Client: The target is a lipoprotein SmpA/OmlA domain-containing protein from Methylococcales: MLGLSGCSGGEADIGDLKSSIGMSKEEVEARFGKPQSSILEASIDHPGGYWVYKVKSGASCKLRFDLPPRVIGADC

The starting binder is a nanobody, numbered sequentially along its chain: QVQLQESGGGLVQAGGSLRLSCAVSGIIFSTYNMYWYRQAPGKQRELVAIIRTDGIALYADSAKGRFTISRDNTKNTVYLQMDNLKPEDTAVYYCNAGRGLTRYWGQGTQVTVSS

Co-folded model of the target and the binder:
Amino acid sequence: MLGLSGCSGGEADIGDLKSSIGMSKEEVEARFGKPQSSILEASIDHPGGYWVYKVKSGASCKLRFDLPPRVIGADC
Amino acid sequence: QVQLQESGGGLVQAGGSLRLSCAVSGIIFSTYNMYWYRQAPGKQRELVAIIRTDGIALYADSAKGRFTISRDNTKNTVYLQMDNLKPEDTAVYYCNAGRGLTRYWGQGTQVTVSS
């Protein structure tokens, strides 16, 4: 496998973000950089808020967080 | 020192009601969203209800129509009124306070619903 999922250079792809289940906010930021936007308001679908990342394809992905704030889903 | 102390759990027959309370100290209560979670034996913890700082209440599908979350900022207390209880509501119920990345958990209170 030749890193073809990979934009290792600054923008994540959809597969990378979907593989982030279980990561803390700190781990996500270390791996993928700062999110494009951060929503702290709680909802049933994201008790710990969510972050938005723009992926290489141009799509926006929502990383939803639980409590403690770990990724529970990526919706693109 | 932050404390979240749940109370009001116990044994109740199906169709009955319980009111859980969670008294909070050591934080500025009005600035925290308050959450109720539950965990049945052998199952993952699940969110039941949220009461936000702006007073908006949100419910998981399993709780809608039967449970009511409320808060009293003058008493630093969040409540969960549980009506029409079913055996599948049997679990340890936990309150949680959240603001940004800051989270505090209570110790839990057991709710057991018999048929």
């Amino acid at each position: 496998m030749l890193g073809l999922s990979g934009c290792s250079g600054g923008e994540a792809d959809i597969g990378d973000l979907k593989s982030s289940i279980g990561m803390s906010k700190e781990e996500v930021e270390a791996r993928f950089g700062k999110p494009q936007s951060s929503i702290l308001e709680a909802s049933i679908d994201h008790p710990g808020g969510y972050w938005v990342y723009k992926v290489k394809s141009g799509a926006s992905c929502k990383l939803r967080f639980d409590l403690p704030p770990r990724v529970i889903g990526a919706d693109c | 020192q932050v404390q979240l102390q749940e109370s009001g759990g116990g044994l109740v027959q199906a169709g009955g009601s319980l009111r859980l309370s969670c008294a909070v100290s050591g934080i500025i209560f009005s600035t925290y969203n308050m959450y109720w979670y539950r965990q049945a034996p052998g199952k993952q913890r699940e969110l039941v209800a949220i009461i936000r700082t702006d007073g908006i209440a949100l419910y998981a599908d399993s709780a809608k129509g039967r449970f009511t979350i409320s808060r009293d900022n003058t008493k630093n207390t969040v409540y969960l009124q549980m009506d029409n209880l079913k055996p599948e509501d049997t679990a340890v119920y936990y309150c949680n306070a959240g603001r940004g990345l800051t989270r505090y958990w209570g110790q839990g209170t057991q709710v057991t619903v018999s048929s």

Consultant: All structures and outcomes here are computed predictions, untested by experiment.

Client: In the model, does mutating the binder's tyrosine 35 to phenylalanine and glycine 100 to phenylalanine tighten or loosen the complex?

Consultant: It loosens the modelled complex, so the starting design remains our reference. Tyr35, in CDR1, lies against the target's Ala42, Pro47 and Leu67 and hydrogen-bonds to the Pro47 backbone, while Gly100, in CDR3, grazes target Leu40. Phenylalanine cannot make that bond, but the mutant has no reliable pose, and either mutation could be responsible.

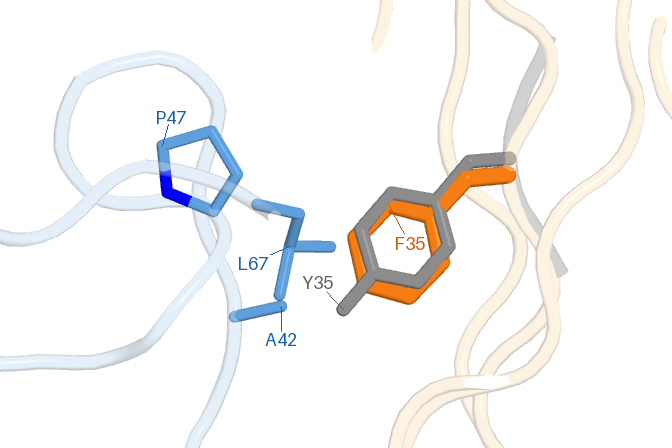
Tyrosine 35 to phenylalanine, with the old side chain gray, the new one orange and target Ala42, Pro47 and Leu67 blue. Dashes in these pictures mark polar contacts in a single prediction; the description keeps to bonds found in a majority of the models.

Client: Does asparagine 96 to arginine, with leucine 101 to isoleucine, hurt binding?

Consultant: Yes, it hurts predicted binding. In the reference's CDR3, Asn96 brushes target Leu67 and Leu101 rests on target Lys25. The mutant cannot be placed with confidence, so contacts offer no explanation.

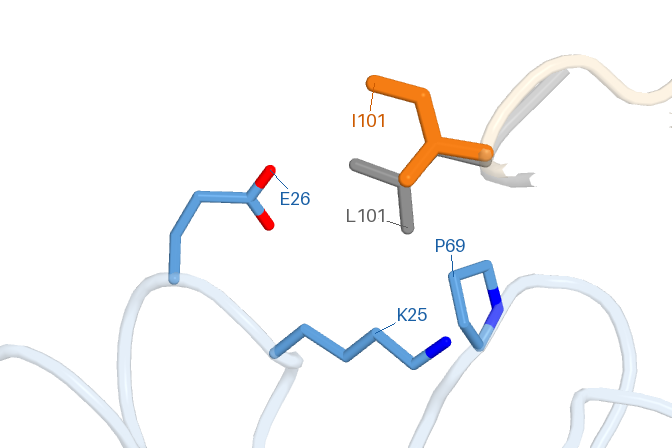
Leucine 101 to isoleucine, overlaid on the reference pose, with target Lys25, Glu26 and Pro69.

Client: Is leucine 101 to tyrosine, with threonine 102 to lysine, tolerated without loss of affinity?

Consultant: No, predicted affinity drops. Leu101 contacts target Lys25, whereas Thr102 has no consistent partner on the target. With two mutations and no dependable pose, the cause stays open.

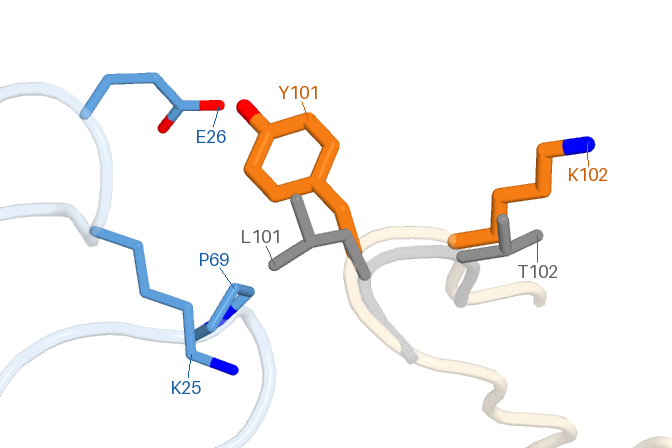
Leucine 101 to tyrosine and threonine 102 to lysine, with target Lys25, Glu26 and Pro69.

Client: Frankly, is tyrosine 32 to aspartate, with leucine 58 to phenylalanine, bad news?

Consultant: Yes, predicted binding suffers. Tyr32, in CDR1, makes no lasting target contact, while Leu58, in CDR2, sits against the target's Ser43 and Ile44. A ring may fit that loop poorly, but the mutant's placement is uncertain and the aspartate could equally matter.

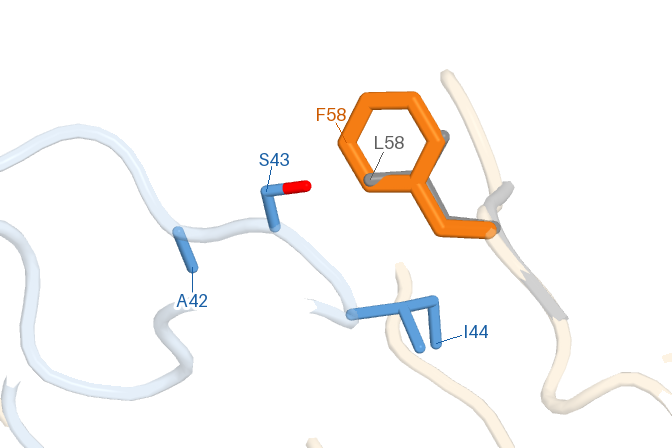
Leucine 58 to phenylalanine, overlaid on the reference pose, with target Ala42, Ser43 and Ile44.

Client: Characterise the effect of tyrosine 59 to isoleucine.

Consultant: Unfavourable: computed binding weakens, and no convincing pose emerges. Tyr59, in CDR2, only skims target Ile44, so direct contact does little to explain the loss.

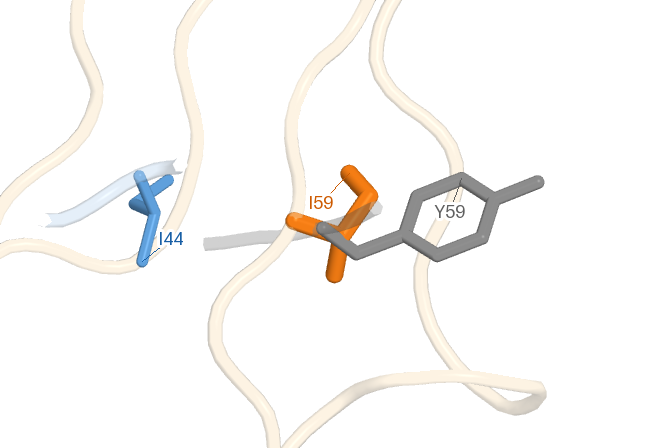
Tyrosine 59 to isoleucine, with target Ile44.

Client: Could you say whether asparagine 96 to glycine, with leucine 101 to tyrosine, is favourable?

Consultant: Yes, it is predicted to be favourable, and this design becomes the reference. Position 96 still just brushes target Leu67. Where leucine met only Lys25, Tyr101 lies against the target's Lys25, Glu26 and Trp51 and hydrogen-bonds to Glu29. Binder Tyr37 gains packing and a hydrogen bond with target Asp66, while Tyr35 loses target Ala42.

A ring with a polar tip plausibly suits the charged helix bearing Lys25, Glu26 and Glu29. Yet the same tyrosine fares worse alongside Asn96 and Lys102, so it cannot take sole credit.

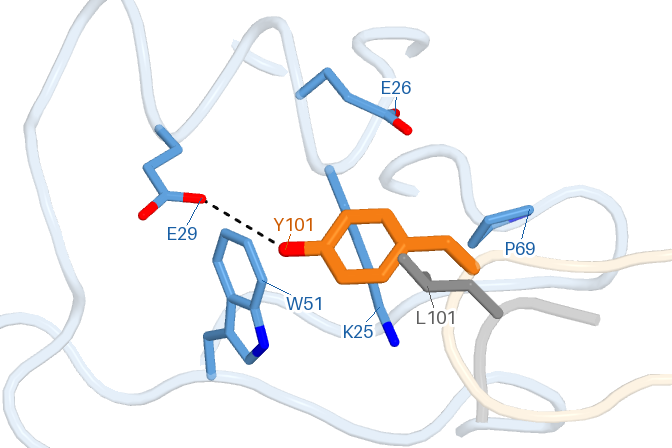
Leucine 101 to tyrosine, with target Lys25, Glu26, Glu29, Trp51 and Pro69.

Client: Does leucine 58 to methionine, with glycine 96 to serine, tighten or loosen the complex?

Consultant: It loosens the modelled complex greatly, leaving no trustworthy pose. Flexible methionine may replace leucine poorly against target Ser43 and Ile44, or serine may disturb CDR3 near target Leu67. The two effects cannot be separated.

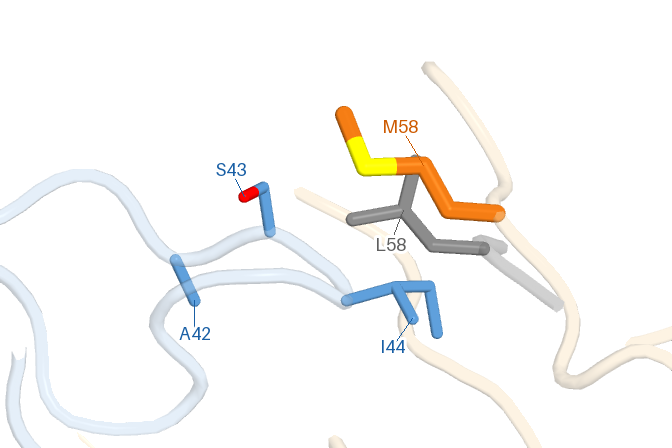
Leucine 58 to methionine, with target Ala42, Ser43 and Ile44.

Client: Does arginine 103 to isoleucine hurt binding?

Consultant: No, it helps predicted binding, and Ile103 joins the reference. In CDR3, Arg103 spans the target's Leu67, Pro68 and Pro69, while isoleucine covers just the first two. Binder Tyr101 picks up target Leu40, though Tyr37 and Ile50 lose some packing. The likely lesson is that this nonpolar loop prefers a well-fitting uncharged partner, even one with less reach.

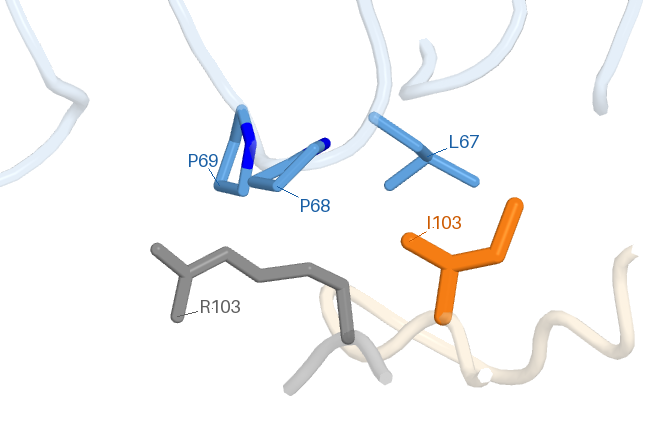
Arginine 103 to isoleucine, with target Leu67, Pro68 and Pro69.

Client: Is glycine 100 to isoleucine, with isoleucine 103 to phenylalanine, tolerated without loss of affinity?

Consultant: No, computed affinity falls. Gly100 only grazes target Leu67, whereas Ile100 meets target Leu40 and hydrogen-bonds through its own backbone to Lys25. Phe103 keeps target Leu67 and Pro68 and adds Pro69. Binder Tyr101 trades Leu40 for Trp51. Contacts mostly grow, so they do not explain the decline.

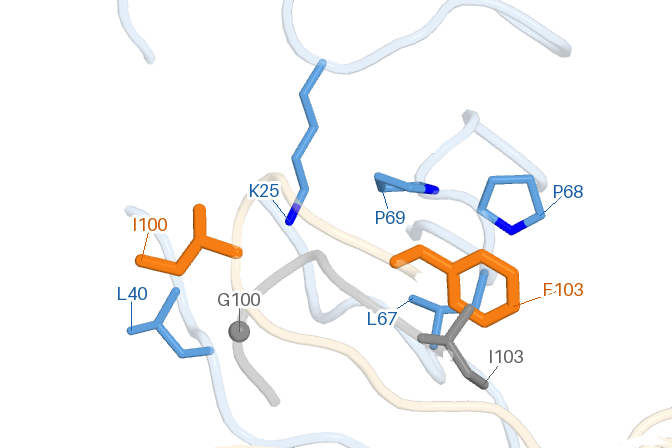
Isoleucine 103 to phenylalanine and glycine 100 to isoleucine, with target Lys25, Leu40, Leu67, Pro68 and Pro69.

Client: Is glycine 100 to leucine, again with isoleucine 103 to phenylalanine, bad news?

Consultant: Yes, modelled binding suffers. Leu100 makes the same contacts as Ile100, and Phe103 reaches only target Leu67 and Pro68. Tyr101 again loses target Leu40, though it bonds to Glu29. CDR3 may need glycine's flexibility, but both designs carry Phe103, which could be the cause instead.

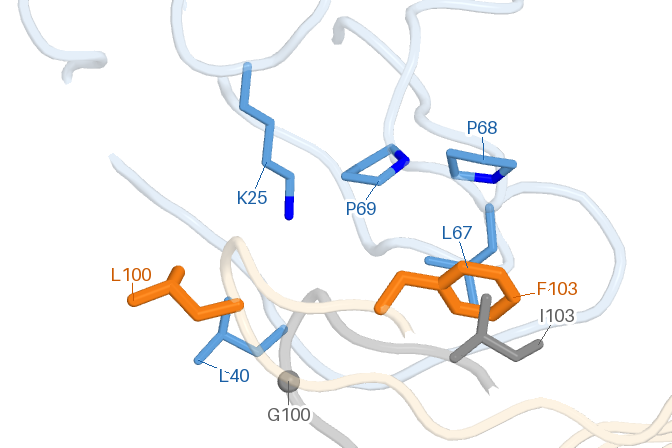
Isoleucine 103 to phenylalanine and glycine 100 to leucine, with target Lys25, Leu40, Leu67, Pro68 and Pro69.

Client: Characterise the effect of tyrosine 35 to methionine with tyrosine 101 to phenylalanine.

Consultant: Unfavourable: predicted binding declines. Met35 keeps target Leu67 but lacks the bond to the Pro47 backbone, and Tyr37 loses its bond to target Asp66. Phe101 retains the tyrosine's current partners, target Lys25, Leu40 and Pro69, and adds Gly48, Trp51 and Phe65. The wider packing may not repay the lost hydrogen bonds.

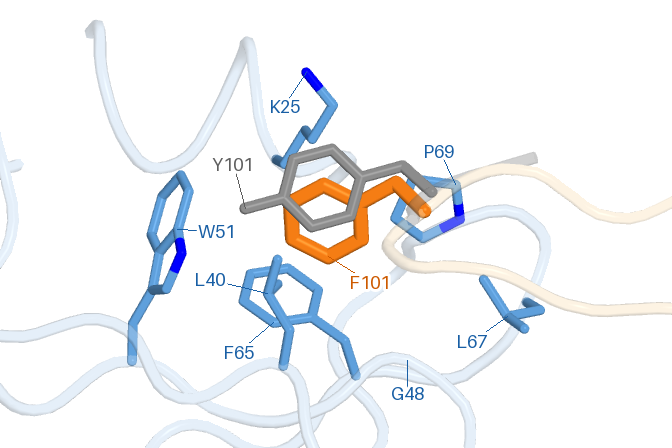
Tyrosine 101 to phenylalanine, with target residues including Lys25, Leu40, Trp51, Phe65 and Pro69.

Client: Could you say whether tyrosine 101 to phenylalanine alone is favourable?

Consultant: No, it is predicted to be unfavourable. The ring keeps target Lys25 and Pro69 but leaves Leu40, while binder Arg52 gains a hydrogen bond to the target's Ala42 backbone. Only the hydroxyl is removed, which suggests it is useful near the charged helix, although it shows no steady hydrogen bond to the target in this reference.

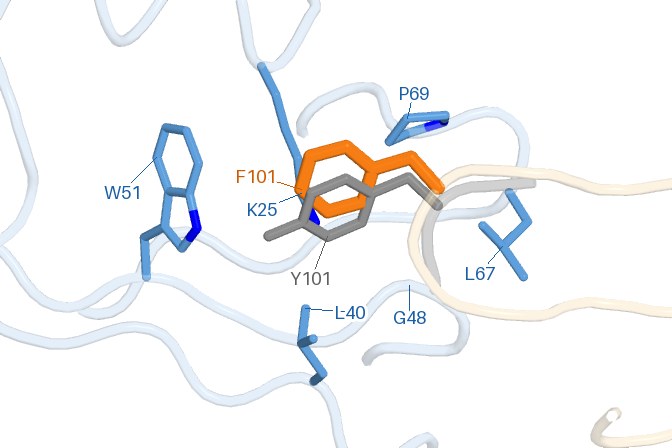
Tyrosine 101 to phenylalanine, with target residues including Lys25, Leu40 and Pro69.

Client: Does isoleucine 103 to leucine tighten or loosen the complex?

Consultant: It loosens the modelled complex greatly. Both isomers touch target Leu67 and Pro68, but with leucine, Tyr37 loses its bond to target Asp66 and Tyr101 loses target Leu40. Hydrophobicity alone is apparently insufficient, and side-chain shape may affect how the neighbours settle.

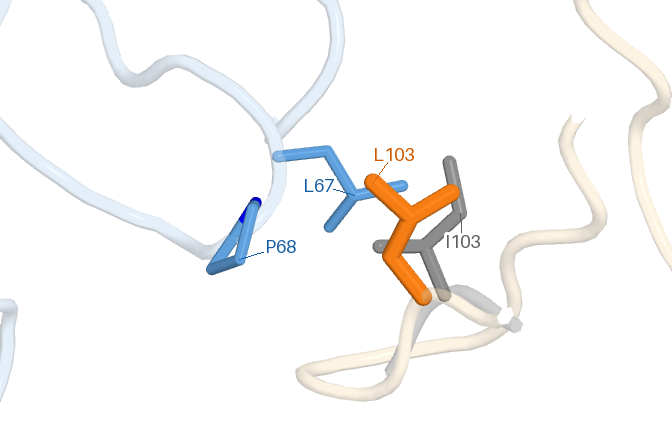
Isoleucine 103 to leucine, with target Leu67 and Pro68.

Client: Does tyrosine 35 to methionine, with tyrosine 101 to asparagine, hurt binding?

Consultant: No, predicted binding is essentially unchanged, and the reference stays. Met35 hardly reaches the target, and the bonds to target Pro47 and Asp66 disappear. However, Asn101 hydrogen-bonds to target Lys25 and keeps Pro69, and Arg52 bonds to the target's Ala42 backbone. Since Met35 with Phe101 loses ground, a polar group at 101 may matter more than a ring.

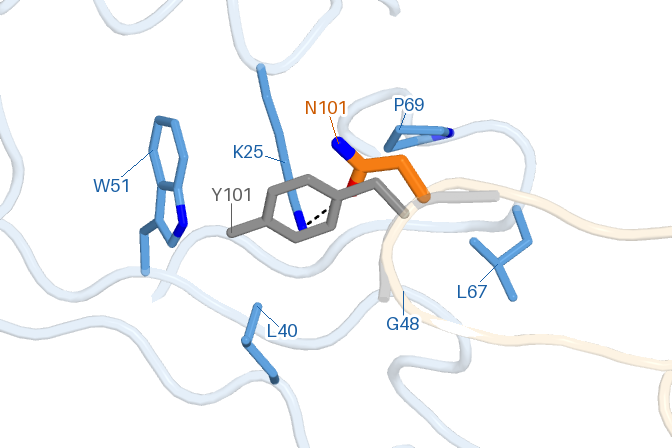
Tyrosine 101 to asparagine, with target residues including Lys25, Leu40 and Pro69.

Client: Is tyrosine 101 to tryptophan tolerated without loss of affinity?

Consultant: No, affinity is expected to fall. Trp101 keeps target Lys25 and Leu40 and exchanges Pro69 for Trp51. Its larger ring makes no hydrogen bond to the target, so its NH may be a poor substitute for the polar end of tyrosine or asparagine.

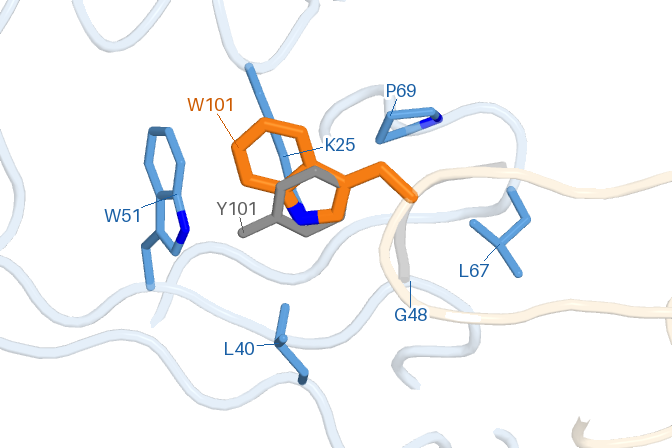
Tyrosine 101 to tryptophan, with target residues including Lys25, Leu40, Trp51 and Pro69.

Client: Is tyrosine 59 to valine, with isoleucine 103 to tyrosine, bad news?

Consultant: No, good news: predicted binding rises, and both mutations enter the reference. Val59, like the tyrosine, only skims target Ile44. Tyr103 extends beyond target Leu67 and Pro68 to Pro69. Binder Tyr37 regains packing against Asp66 and Leu67 and bonds to the Leu67 backbone, while Tyr101 loses Leu40. Aromatic rings often sit well against prolines, which may explain the gain, but neither mutation is assessed alone.

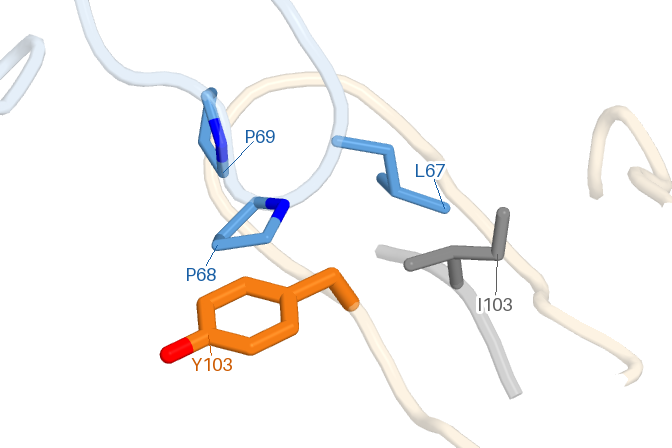
Isoleucine 103 to tyrosine, with target Leu67, Pro68 and Pro69.

Client: Which design is best overall?

Consultant: This last one, carrying Val59, Gly96, Tyr101 and Tyr103. It is predicted to bind far better than the start, with moderate confidence in its interface. Its sequence is: QVQLQESGGGLVQAGGSLRLSCAVSGIIFSTYNMYWYRQAPGKQRELVAIIRTDGIALVADSAKGRFTISRDNTKNTVYLQMDNLKPEDTAVYYCGAGRGYTYYWGQGTQVTVSS

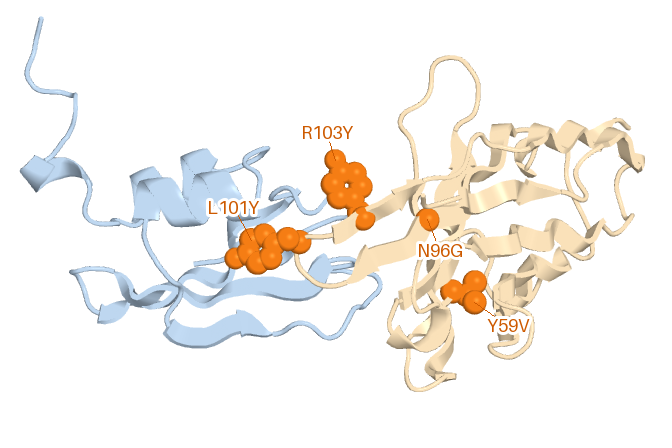
The final complex, with the target pale blue, the binder pale orange and side chains that differ from the start as orange spheres.

Client: What does this target want from a binder?

Consultant: The predictions favour tyrosine at binder position 101, offering packing and a polar tip to the target's charged helix and Trp51. At 103 they favour an uncharged side chain shaped to the target's Leu67 and adjacent prolines: isoleucine or, alongside Val59, tyrosine.

They also favour keeping the hydrogen bonds from Tyr35 to target Pro47 and from Tyr37 to target Asp66 and Leu67. The binder's nonpolar Leu47, Ile50 and Leu58 cover the loop around target Ile44, Arg52 forms a salt bridge with target Glu41, and Trp105 meets target Leu67 and Pro68, though none of these is varied alone.

The predictions disfavour leucine at 103, phenylalanine or tryptophan at 101, and isoleucine at 59. On weaker evidence from paired mutations, they also favour leaving Leu58, Gly96 and Gly100 in place.